Scientist: What is the target?

Colleague: An EthD family reductase from Rhodococcus, possibly just one domain of it. The binder, an antibody Fv, sits on a patch of helices, loops and a strand. Every structure and outcome here is a model's prediction, with no measurement behind it.

Scientist: The target sequence is MHTLMVLYGQPTDPDQFREYYQNTHLSIAHKLPGVRASRHSVNLAAAEGESPFIAVFEADFDSAEAMAEALSSPEGAEAVADLPNFATGGVQIVHFAAVVS

The starting antibody, numbered sequentially along each chain, is VH: EVQLVQSGAEVKKPGDSLKISCKGSGYKFTSYNIGWVRQKPGKGLEWMGIIYPIRSEARYSPSSLGQVSISVDKSISTAYLQWSSLKASDTAMYYCAREGHQISNMQLVLWYDYWGQGTLVTVSS VL: QSVLTQPPSVSAAPGQKVTISCSGSNSNVDIDSISWYQQLPETAPKLLIYEGSKRASGIPDRFSGSKSGTSATLGITGLQTGDEADYYCGTHDYKLGLWVFGTGTKVTVL

Computed backbone of the complex, before any changes:
Amino acid sequence: MHTLMVLYGQPTDPDQFREYYQNTHLSIAHKLPGVRASRHSVNLAAAEGESPFIAVFEADFDSAEAMAEALSSPEGAEAVADLPNFATGGVQIVHFAAVVS
Amino acid sequence: EVQLVQSGAEVKKPGDSLKISCKGSGYKFTSYNIGWVRQKPGKGLEWMGIIYPIRSEARYSPSSLGQVSISVDKSISTAYLQWSSLKASDTAMYYCAREGHQISNMQLVLWYDYWGQGTLVTVSS
Amino acid sequence: QSVLTQPPSVSAAPGQKVTISCSGSNSNVDIDSISWYQQLPETAPKLLIYEGSKRASGIPDRFSGSKSGTSATLGITGLQTGDEADYYCGTHDYKLGLWVFGTGTKVTVL
């Protein structure tokens, strides 16, 4: 299993971010092919002080190849093209193979 | 084939209203944001703000907030920059530009890939 | 407030190389994401370099983007009279959600 993680930096208007994300971006993101499970939060907290991130999105794939195919698909391109519309604090994208300990 | 075509030069007096336009073609208009850039005579480029066509919402630089209005008409793929009362200090060349985007090194990266030809606004008594 | 500082001018003879620096004074500016714009006399700006080092379509390879420490650098080799223009760097400040342009550099061909 391979997980895609998208972290969203603090935007200029948090309420507008959350509204757009829920009403528009999520439906675009849910079109990504090959996703086995996904989860998100629009209200991240730090252990101390203010979180550097407002939100996170995670999606599980069968493999890193499946993830790469999803990101290079038309649906993936649409999701990236939508980011400038609401992600005014930028994004950071990481991915990992889950290790169970 | 991507083009941004701006309205023609304007000669105005202080206190006049003005609305200038930027029409995009050759791409899906709602997929890209449009920035407005001011260049006063003999000066550099100054970012004024951006319009998000999909939301019909604008964001402004601190110097432009409350001084101008940025808007869009999606049905005709056109962005606007508008003054309710021009000042002599508004004399400048005004450009629109399309905001390109890509994920690079796991980050969202932005730039201005296509530019309009500019609209010269002259405000004099 | 983000500021991108460039030298006001640089000059060289035809065929030589010039470099133009772009330095951020604010840690919220991502120097690795700098783009570069050429403004020929009385024309609109044109994208030269994006994502720090990628050339826009139709831009010859004598234009290059790189970084040195905390500064971005535009290099122009084989300088031609047609390169006489103003050059600007630019980037997005994600803390403020705002774009910023550099102060601009006039390139003069001697």
């Amino acid at each position: 299993m391979h997980t895609l993680m998208v972290l969203y930096g603090q935007p200029t208007d948090p309420d507008q971010f959350r509204e757009y994300y829920q009403n528009t971006h999520l439906s675009i993101a849910h079109k990504l092919p090959g996703v086995r499970a996904s989860r998100h939060s629009v209200n991240l907290a730090a252990a101390e002080g203010e979180s550097p991130f407002i939100a996170v999105f995670e999606a599980d794939f069968d493999s890193a190849e499946a993830m790469a195919e999803a990101l290079s698909s038309p649906e993936g391109a649409e999701a990236v093209a939508d980011l400038p519309n609401f992600a005014t604090g930028g994004v950071q994208i990481v991915h990992f193979a889950a290790v169970v300990s | 084939e991507v083009q941004l075509v701006q309205s023609g030069a304007e000669v105005k007096k202080p206190g006049d209203s003005l609305k200038i336009s930027c029409k995009g073609s050759g791409y899906k208009f709602t997929s890209y944001n449009i920035g407005w850039v001011r260049q006063k005579p003999g000066k550099g480029l100054e970012w004024m703000g951006i319009i998000y066509p999909i939301r019909s919402e604008a964001r402004y630089s601190p110097s432009s907030l409350g001084q101008v209005s940025i808007s869009v008409d999606k049905s005709i793929s056109t962005a606007y920059l508008q003054w309710s009362s021009l000042k002599a200090s508004d004399t400048a060349m005004y450009y629109c530009a399309r905001e390109g985007h890509q994920i690079s090194n796991m980050q969202l990266v932005l730039w201005y890939d296509y530019w309009g030809q500019g609209t010269l606004v002259t405000v004099s008594s | 407030q983000s500021v991108l500082t460039q030298p006001p001018s640089v000059s060289a003879a035809p065929g030589q190389k010039v470099t133009i620096s772009c330095s951020g004074s604010n840690s919220n500016v991502d120097i690795d994401s700098i783009s570069w714009y050429q403004q020929l006399p009385e024309t609109a700006p044109k994208l030269l370099i994006y994502e720090g080092s990628k050339r826009a379509s139709g831009i010859p390879d004598r234009f290059s983007g790189s970084k040195s420490g905390t500064s971005a650098t535009l290099g122009i080799t084989g300088l031609q009279t047609g390169d006489e223009a103003d050059y600007y760097c630019g980037t997005h400040d994600y803390k403020l959600g705002l774009w910023v342009f550099g102060t601009g550099t006039k390139v003069t061909v001697l």

Does the variant with heavy-chain Asn33 to Met and Gln107 to Arg enhance binding?

Colleague: No, predicted binding falls sharply. Asn33 only grazes target Pro84 and Asn85, and Gln107 target Val91. The variant has no reliable pose, so the contacts cannot explain the drop.

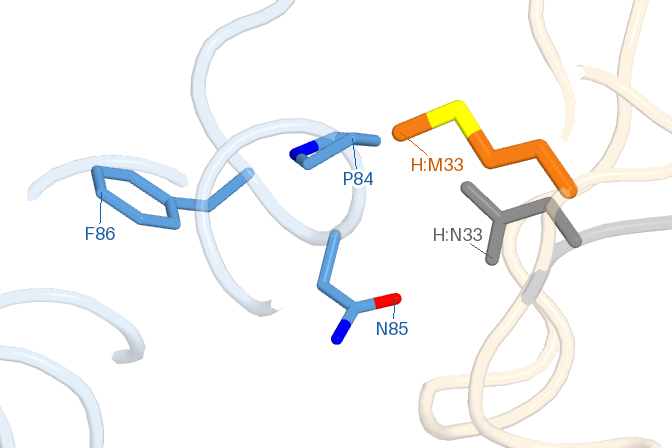
Heavy-chain Asn33 to Met near target Pro84 and Asn85, with the old side chain gray, the new orange and the target blue. Only one of the repeated predictions is pictured each time, with dashes for its possible hydrogen bonds; the text goes by what most predictions agree on, which may be fewer bonds.

Scientist: With heavy-chain Ile54 to Leu and Glu99 to Gln, is binding tighter or looser?

Colleague: Looser, as modelled, and the placement is uncertain. Ile54 rests against target Tyr20 and Asn85, while Glu99 brushes target Pro84. Either the shifted branch or the lost charge could matter.

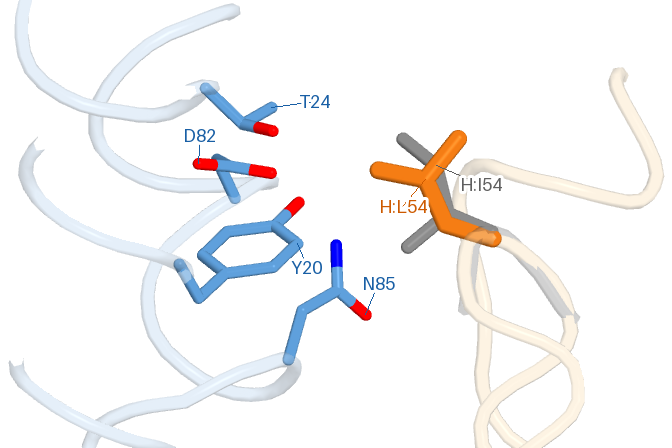
Heavy-chain Ile54 to Leu near target Tyr20 and Asn85, overlaid on the earlier pose.

Scientist: Does heavy-chain Met106 to Ile weaken or strengthen the grip?

Colleague: It is predicted to weaken it. Met106 lies against target Ile93, and their backbones share a hydrogen bond. No dependable pose emerges, but isoleucine's branch near the backbone may fit poorly there.

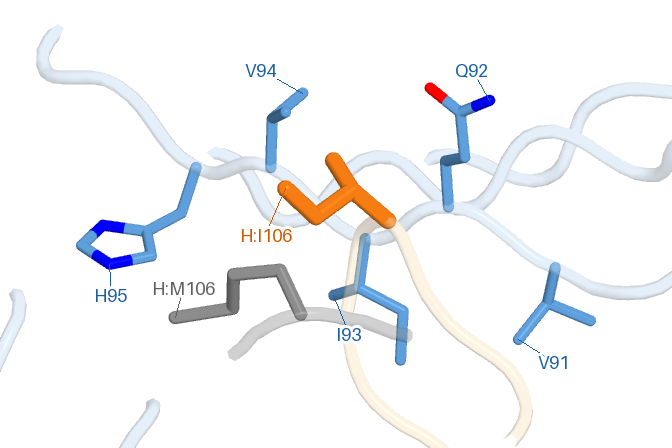
Heavy-chain Met106 to Ile near target Ile93, overlaid on the earlier pose.

Scientist: Do heavy-chain Arg55 to Asp and light-chain Tyr94 to Ile improve on the incumbent?

Colleague: No, computed binding declines steeply, with no settled pose. Arg55 hydrogen-bonds to target Gln16 and the Asn85 backbone and leans on Tyr20, a span probably beyond aspartate. Tyr94's ring, also lost, covers target Thr88, Gly89 and Gly90.

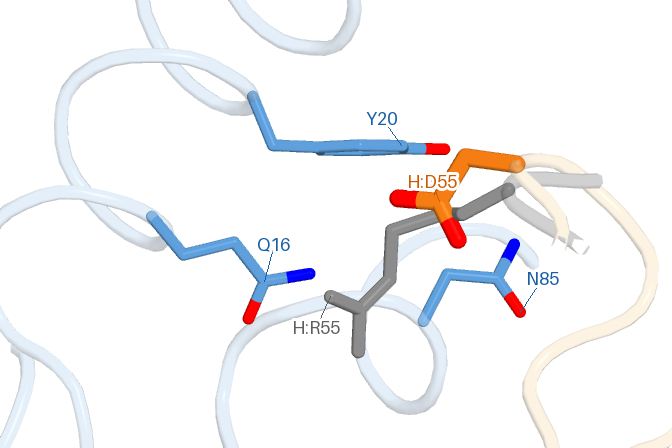
Heavy-chain Arg55 to Asp near target Gln16, Tyr20 and Asn85.

Scientist: Is binding lower or higher after heavy-chain Arg59 to His and light-chain Tyr94 to Gln?

Colleague: Much lower, by prediction, and the pose is unresolved. Histidine may be too short for Arg59's hydrogen bond to target Thr12, and glutamine offers the target's glycines no ring. Either could be responsible.

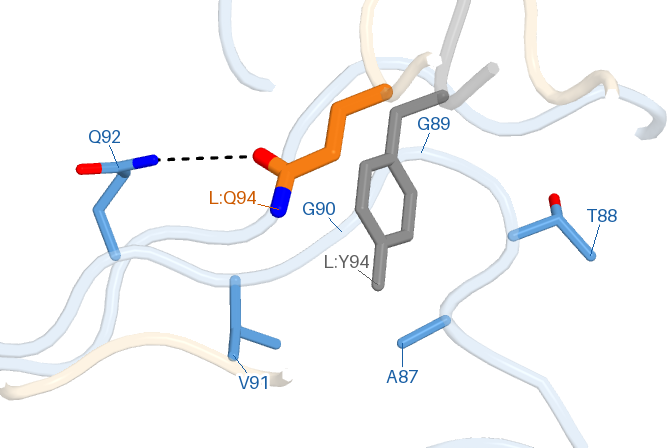
Light-chain Tyr94 to Gln near target Thr88, Gly89 and Gly90.

Scientist: Estimate whether heavy-chain Leu108 to Met with light-chain Gly97 to Gln improves, impairs or maintains binding.

Colleague: It likely impairs it severely. Leu108 nestles against target Leu83 and Pro84, while Gly97 skims target Thr12 and Thr88. Flexible methionine might fill leucine's place less well, but no trustworthy pose confirms that.

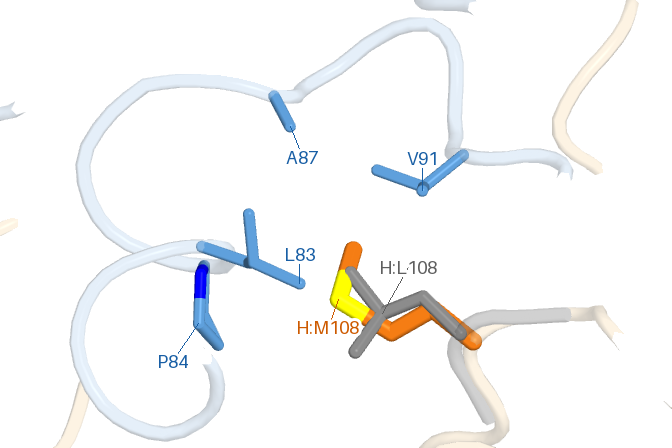
Heavy-chain Leu108 to Met near target Leu83 and Pro84.

Scientist: Do heavy-chain Glu57 to Tyr and Leu108 to Trp enhance binding?

Colleague: No, they greatly reduce predicted binding and leave the placement unclear. Glu57 hydrogen-bonds to target Gln16, and tryptophan may crowd target Leu83 and Pro84. The two effects cannot be separated.

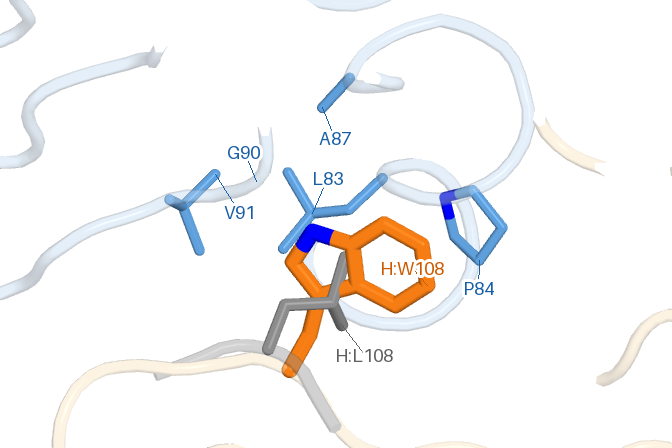
Heavy-chain Leu108 to Trp near target Leu83 and Pro84.

Scientist: Is binding tighter or looser with heavy-chain Ser31 to Asn and Asn33 to Tyr?

Colleague: Far looser in the model, without a credible pose. Ser31 hardly meets target Ala81. Position 33 again grows beside target Pro84 and Asn85, so crowding is possible.

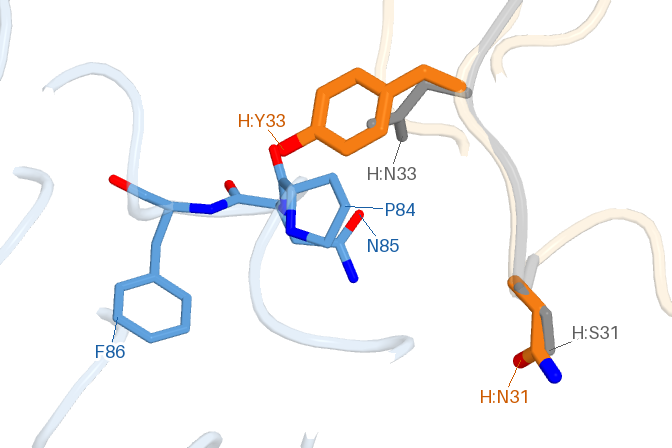
Heavy-chain Ser31 to Asn and Asn33 to Tyr, with target Pro84 and Asn85, overlaid on the earlier pose.

Scientist: Does light-chain Gly97 to Glu weaken or strengthen the grip?

Colleague: It strengthens the predicted grip, and this variant becomes the incumbent. Where glycine barely reaches, glutamate lies against target Thr12 and Thr88, hydrogen-bonding to both and to the Thr12 backbone. Its carboxylate seems well matched to these hydroxyl and amide donors.

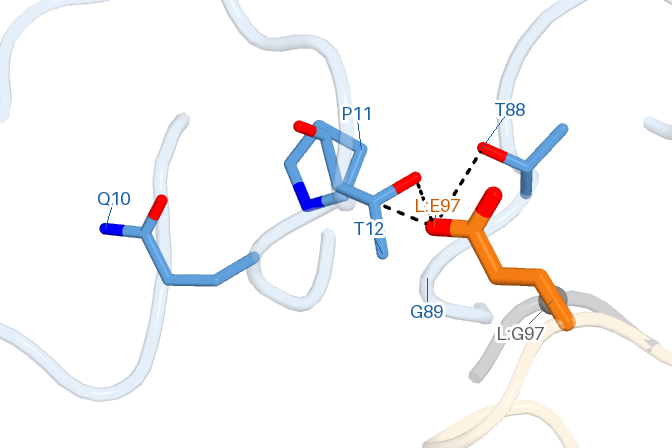
Light-chain Gly97 to Glu near target Thr12 and Thr88.

Scientist: Do heavy-chain Arg55 to Tyr and light-chain Glu97 to Ser improve on that incumbent?

Colleague: No, modelled binding declines. Tyr55 still meets target Gln16, Tyr20 and Asn85 and bonds to the Asn85 backbone, but loses the Gln16 hydrogen bond. Ser97 bonds only to the target's Thr88 backbone, apparently too short to bridge both threonines. Both losses may contribute.

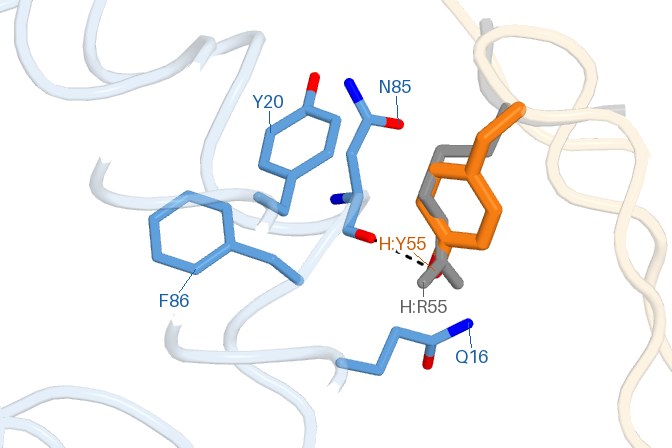
Heavy-chain Arg55 to Tyr near target Gln16, Tyr20 and Asn85.

Scientist: Is binding lower or higher after heavy-chain Leu110 to Gln?

Colleague: It is predicted to be far lower, with no convincing pose. Leu110 presses on target Pro84, whose nonpolar ring presumably makes a poor partner for a polar amide.

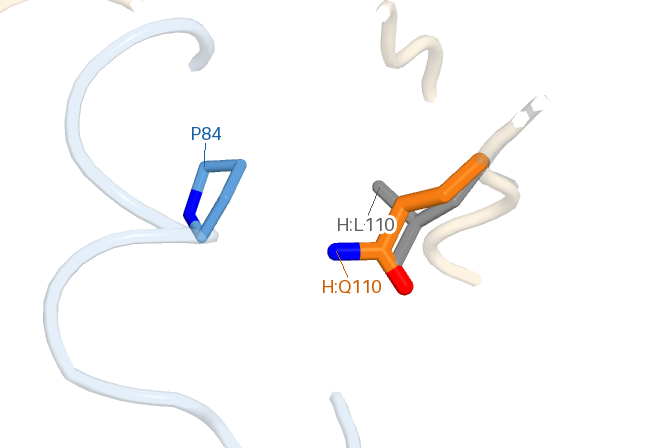
Heavy-chain Leu110 to Gln near target Pro84.

Scientist: What is your estimate for heavy-chain Glu57 to Ile with Gln102 to Ile?

Colleague: They likely impair binding. Position 57 now only grazes target Gln16 with either side chain, and 102 loses its faint touch on target Val80. The cost may be indirect: heavy-chain Ile54 loses its packing on target Asn85, and Arg55 its bond to that backbone. Heavy-chain Arg59 trades its hydrogen bond to target Thr12 for packing against Thr88.

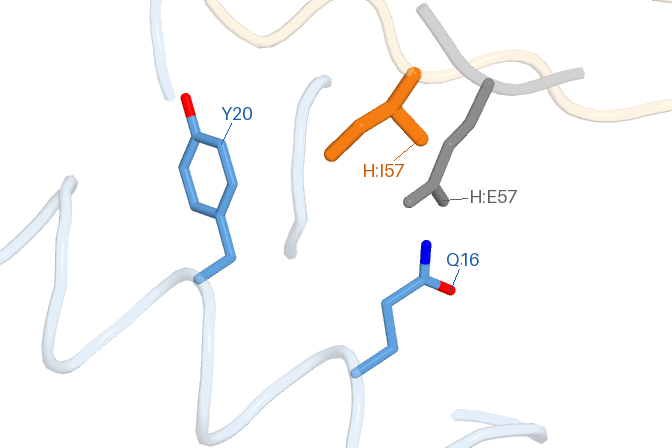
Heavy-chain Glu57 to Ile near target Gln16 and Tyr20.

Scientist: Do heavy-chain His101 to Asp and light-chain Glu97 to Leu enhance binding?

Colleague: No, computed binding drops heavily and the pose is indeterminate. Aspartate puts a charge where His101 meets nonpolar target Ala81 and Pro84, and leucine cannot reproduce Glu97's bonds to the threonines. Either might hurt.

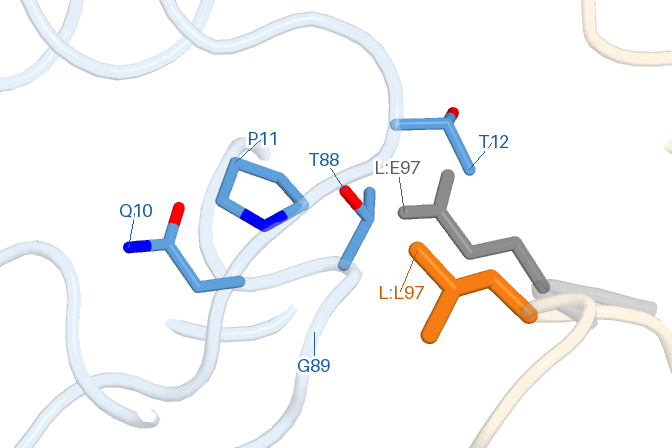
Light-chain Glu97 to Leu near target Thr12 and Thr88, overlaid on the earlier pose.

Scientist: Does heavy-chain Asn33 to Lys bind more tightly or loosely?

Colleague: Much more loosely, the model predicts, with no firm placement. This time position 33 changes alone. All three replacements are larger than asparagine, suggesting little room beside target Pro84 and Asn85.

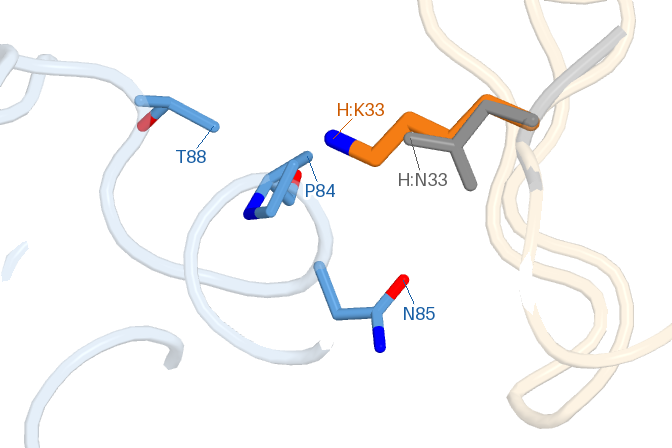
Heavy-chain Asn33 to Lys near target Pro84, Asn85 and Thr88, overlaid on the earlier pose.

Scientist: Do heavy-chain Met106 to Trp and light-chain His92 to Tyr weaken or strengthen the grip?

Colleague: They greatly strengthen it in the prediction, giving a new incumbent. Trp106 keeps the backbone bond and packing with target Ile93, and its broad ring also reaches Leu71 and His95. Tyr92 turns a glancing contact into a hydrogen bond to the target's Thr88 backbone.

Nearby, heavy-chain Leu108 gains packing and a backbone bond with target Val91. Light-chain Glu97 adds a bond to the target's Gly89 backbone, while light-chain Tyr94 leaves Thr88. Neither mutation can be credited alone.

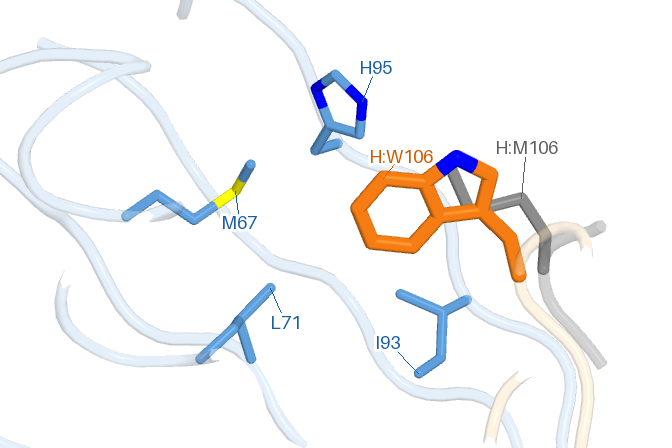
Heavy-chain Met106 to Trp near target Leu71, Ile93 and His95.

Scientist: Do heavy-chain Gln102 to Gly and light-chain Tyr94 to Phe improve on that incumbent?

Colleague: Yes, predicted binding improves, and both are kept. Phe94 covers target Gly89 and Gly90 as tyrosine does, so the hydroxyl seems dispensable. Gly102 gives up a marginal contact with target Val80. These contacts do not explain the gain.

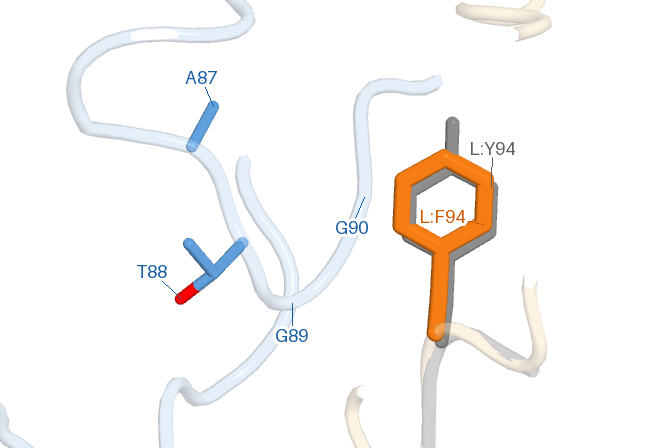
Light-chain Tyr94 to Phe near target Gly89 and Gly90.

Scientist: Which design is best overall?

Colleague: That one, with a confident modelled interface and far better predicted binding than the start. It carries heavy-chain Gln102 to Gly and Met106 to Trp, plus light-chain His92 to Tyr, Tyr94 to Phe and Gly97 to Glu.

Its sequence is VH: EVQLVQSGAEVKKPGDSLKISCKGSGYKFTSYNIGWVRQKPGKGLEWMGIIYPIRSEARYSPSSLGQVSISVDKSISTAYLQWSSLKASDTAMYYCAREGHGISNWQLVLWYDYWGQGTLVTVSS VL: QSVLTQPPSVSAAPGQKVTISCSGSNSNVDIDSISWYQQLPETAPKLLIYEGSKRASGIPDRFSGSKSGTSATLGITGLQTGDEADYYCGTYDFKLELWVFGTGTKVTVL

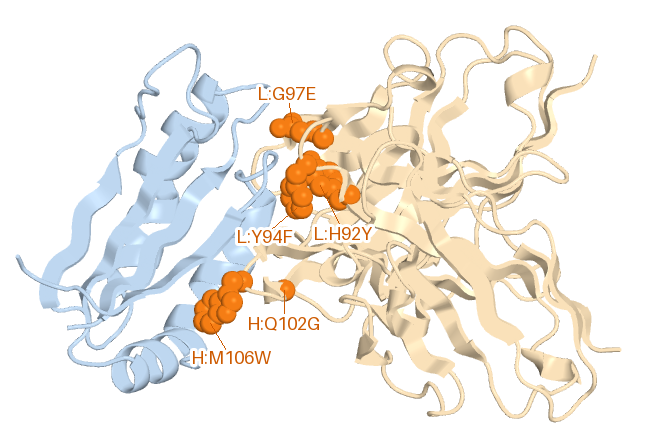
The final complex, target pale blue and binder pale orange, with mutated side chains as orange spheres.

Scientist: What does this target want from a binder?

Colleague: The predictions favor a largely nonpolar heavy-chain CDR3 whose backbone pairs with target Val91 and Ile93. It has tryptophan at 106, leucines at 108 and 110 against target Leu83 and Pro84, and His101 and Ile103 by target Val80. Heavy-chain Asn33 stays small, bonding to the target's Pro84 backbone, while Tyr52 and Ile54 meet target Asn85, and Arg55 and Arg59 reach Asn85 and Thr12 respectively.

On the light chain, they favor glutamate at 97 between target Thr12 and Thr88, tyrosine at 92 for the Thr88 backbone, and an aromatic ring at 94 over the target's glycines.

Single mutations argue against heavy-chain lysine at 33, isoleucine at 106 and glutamine at 110. Paired mutations suggest, less firmly, avoiding shorter residues for those arginines, a nonaromatic light-chain 94, or loss of the carboxylate at light-chain 97.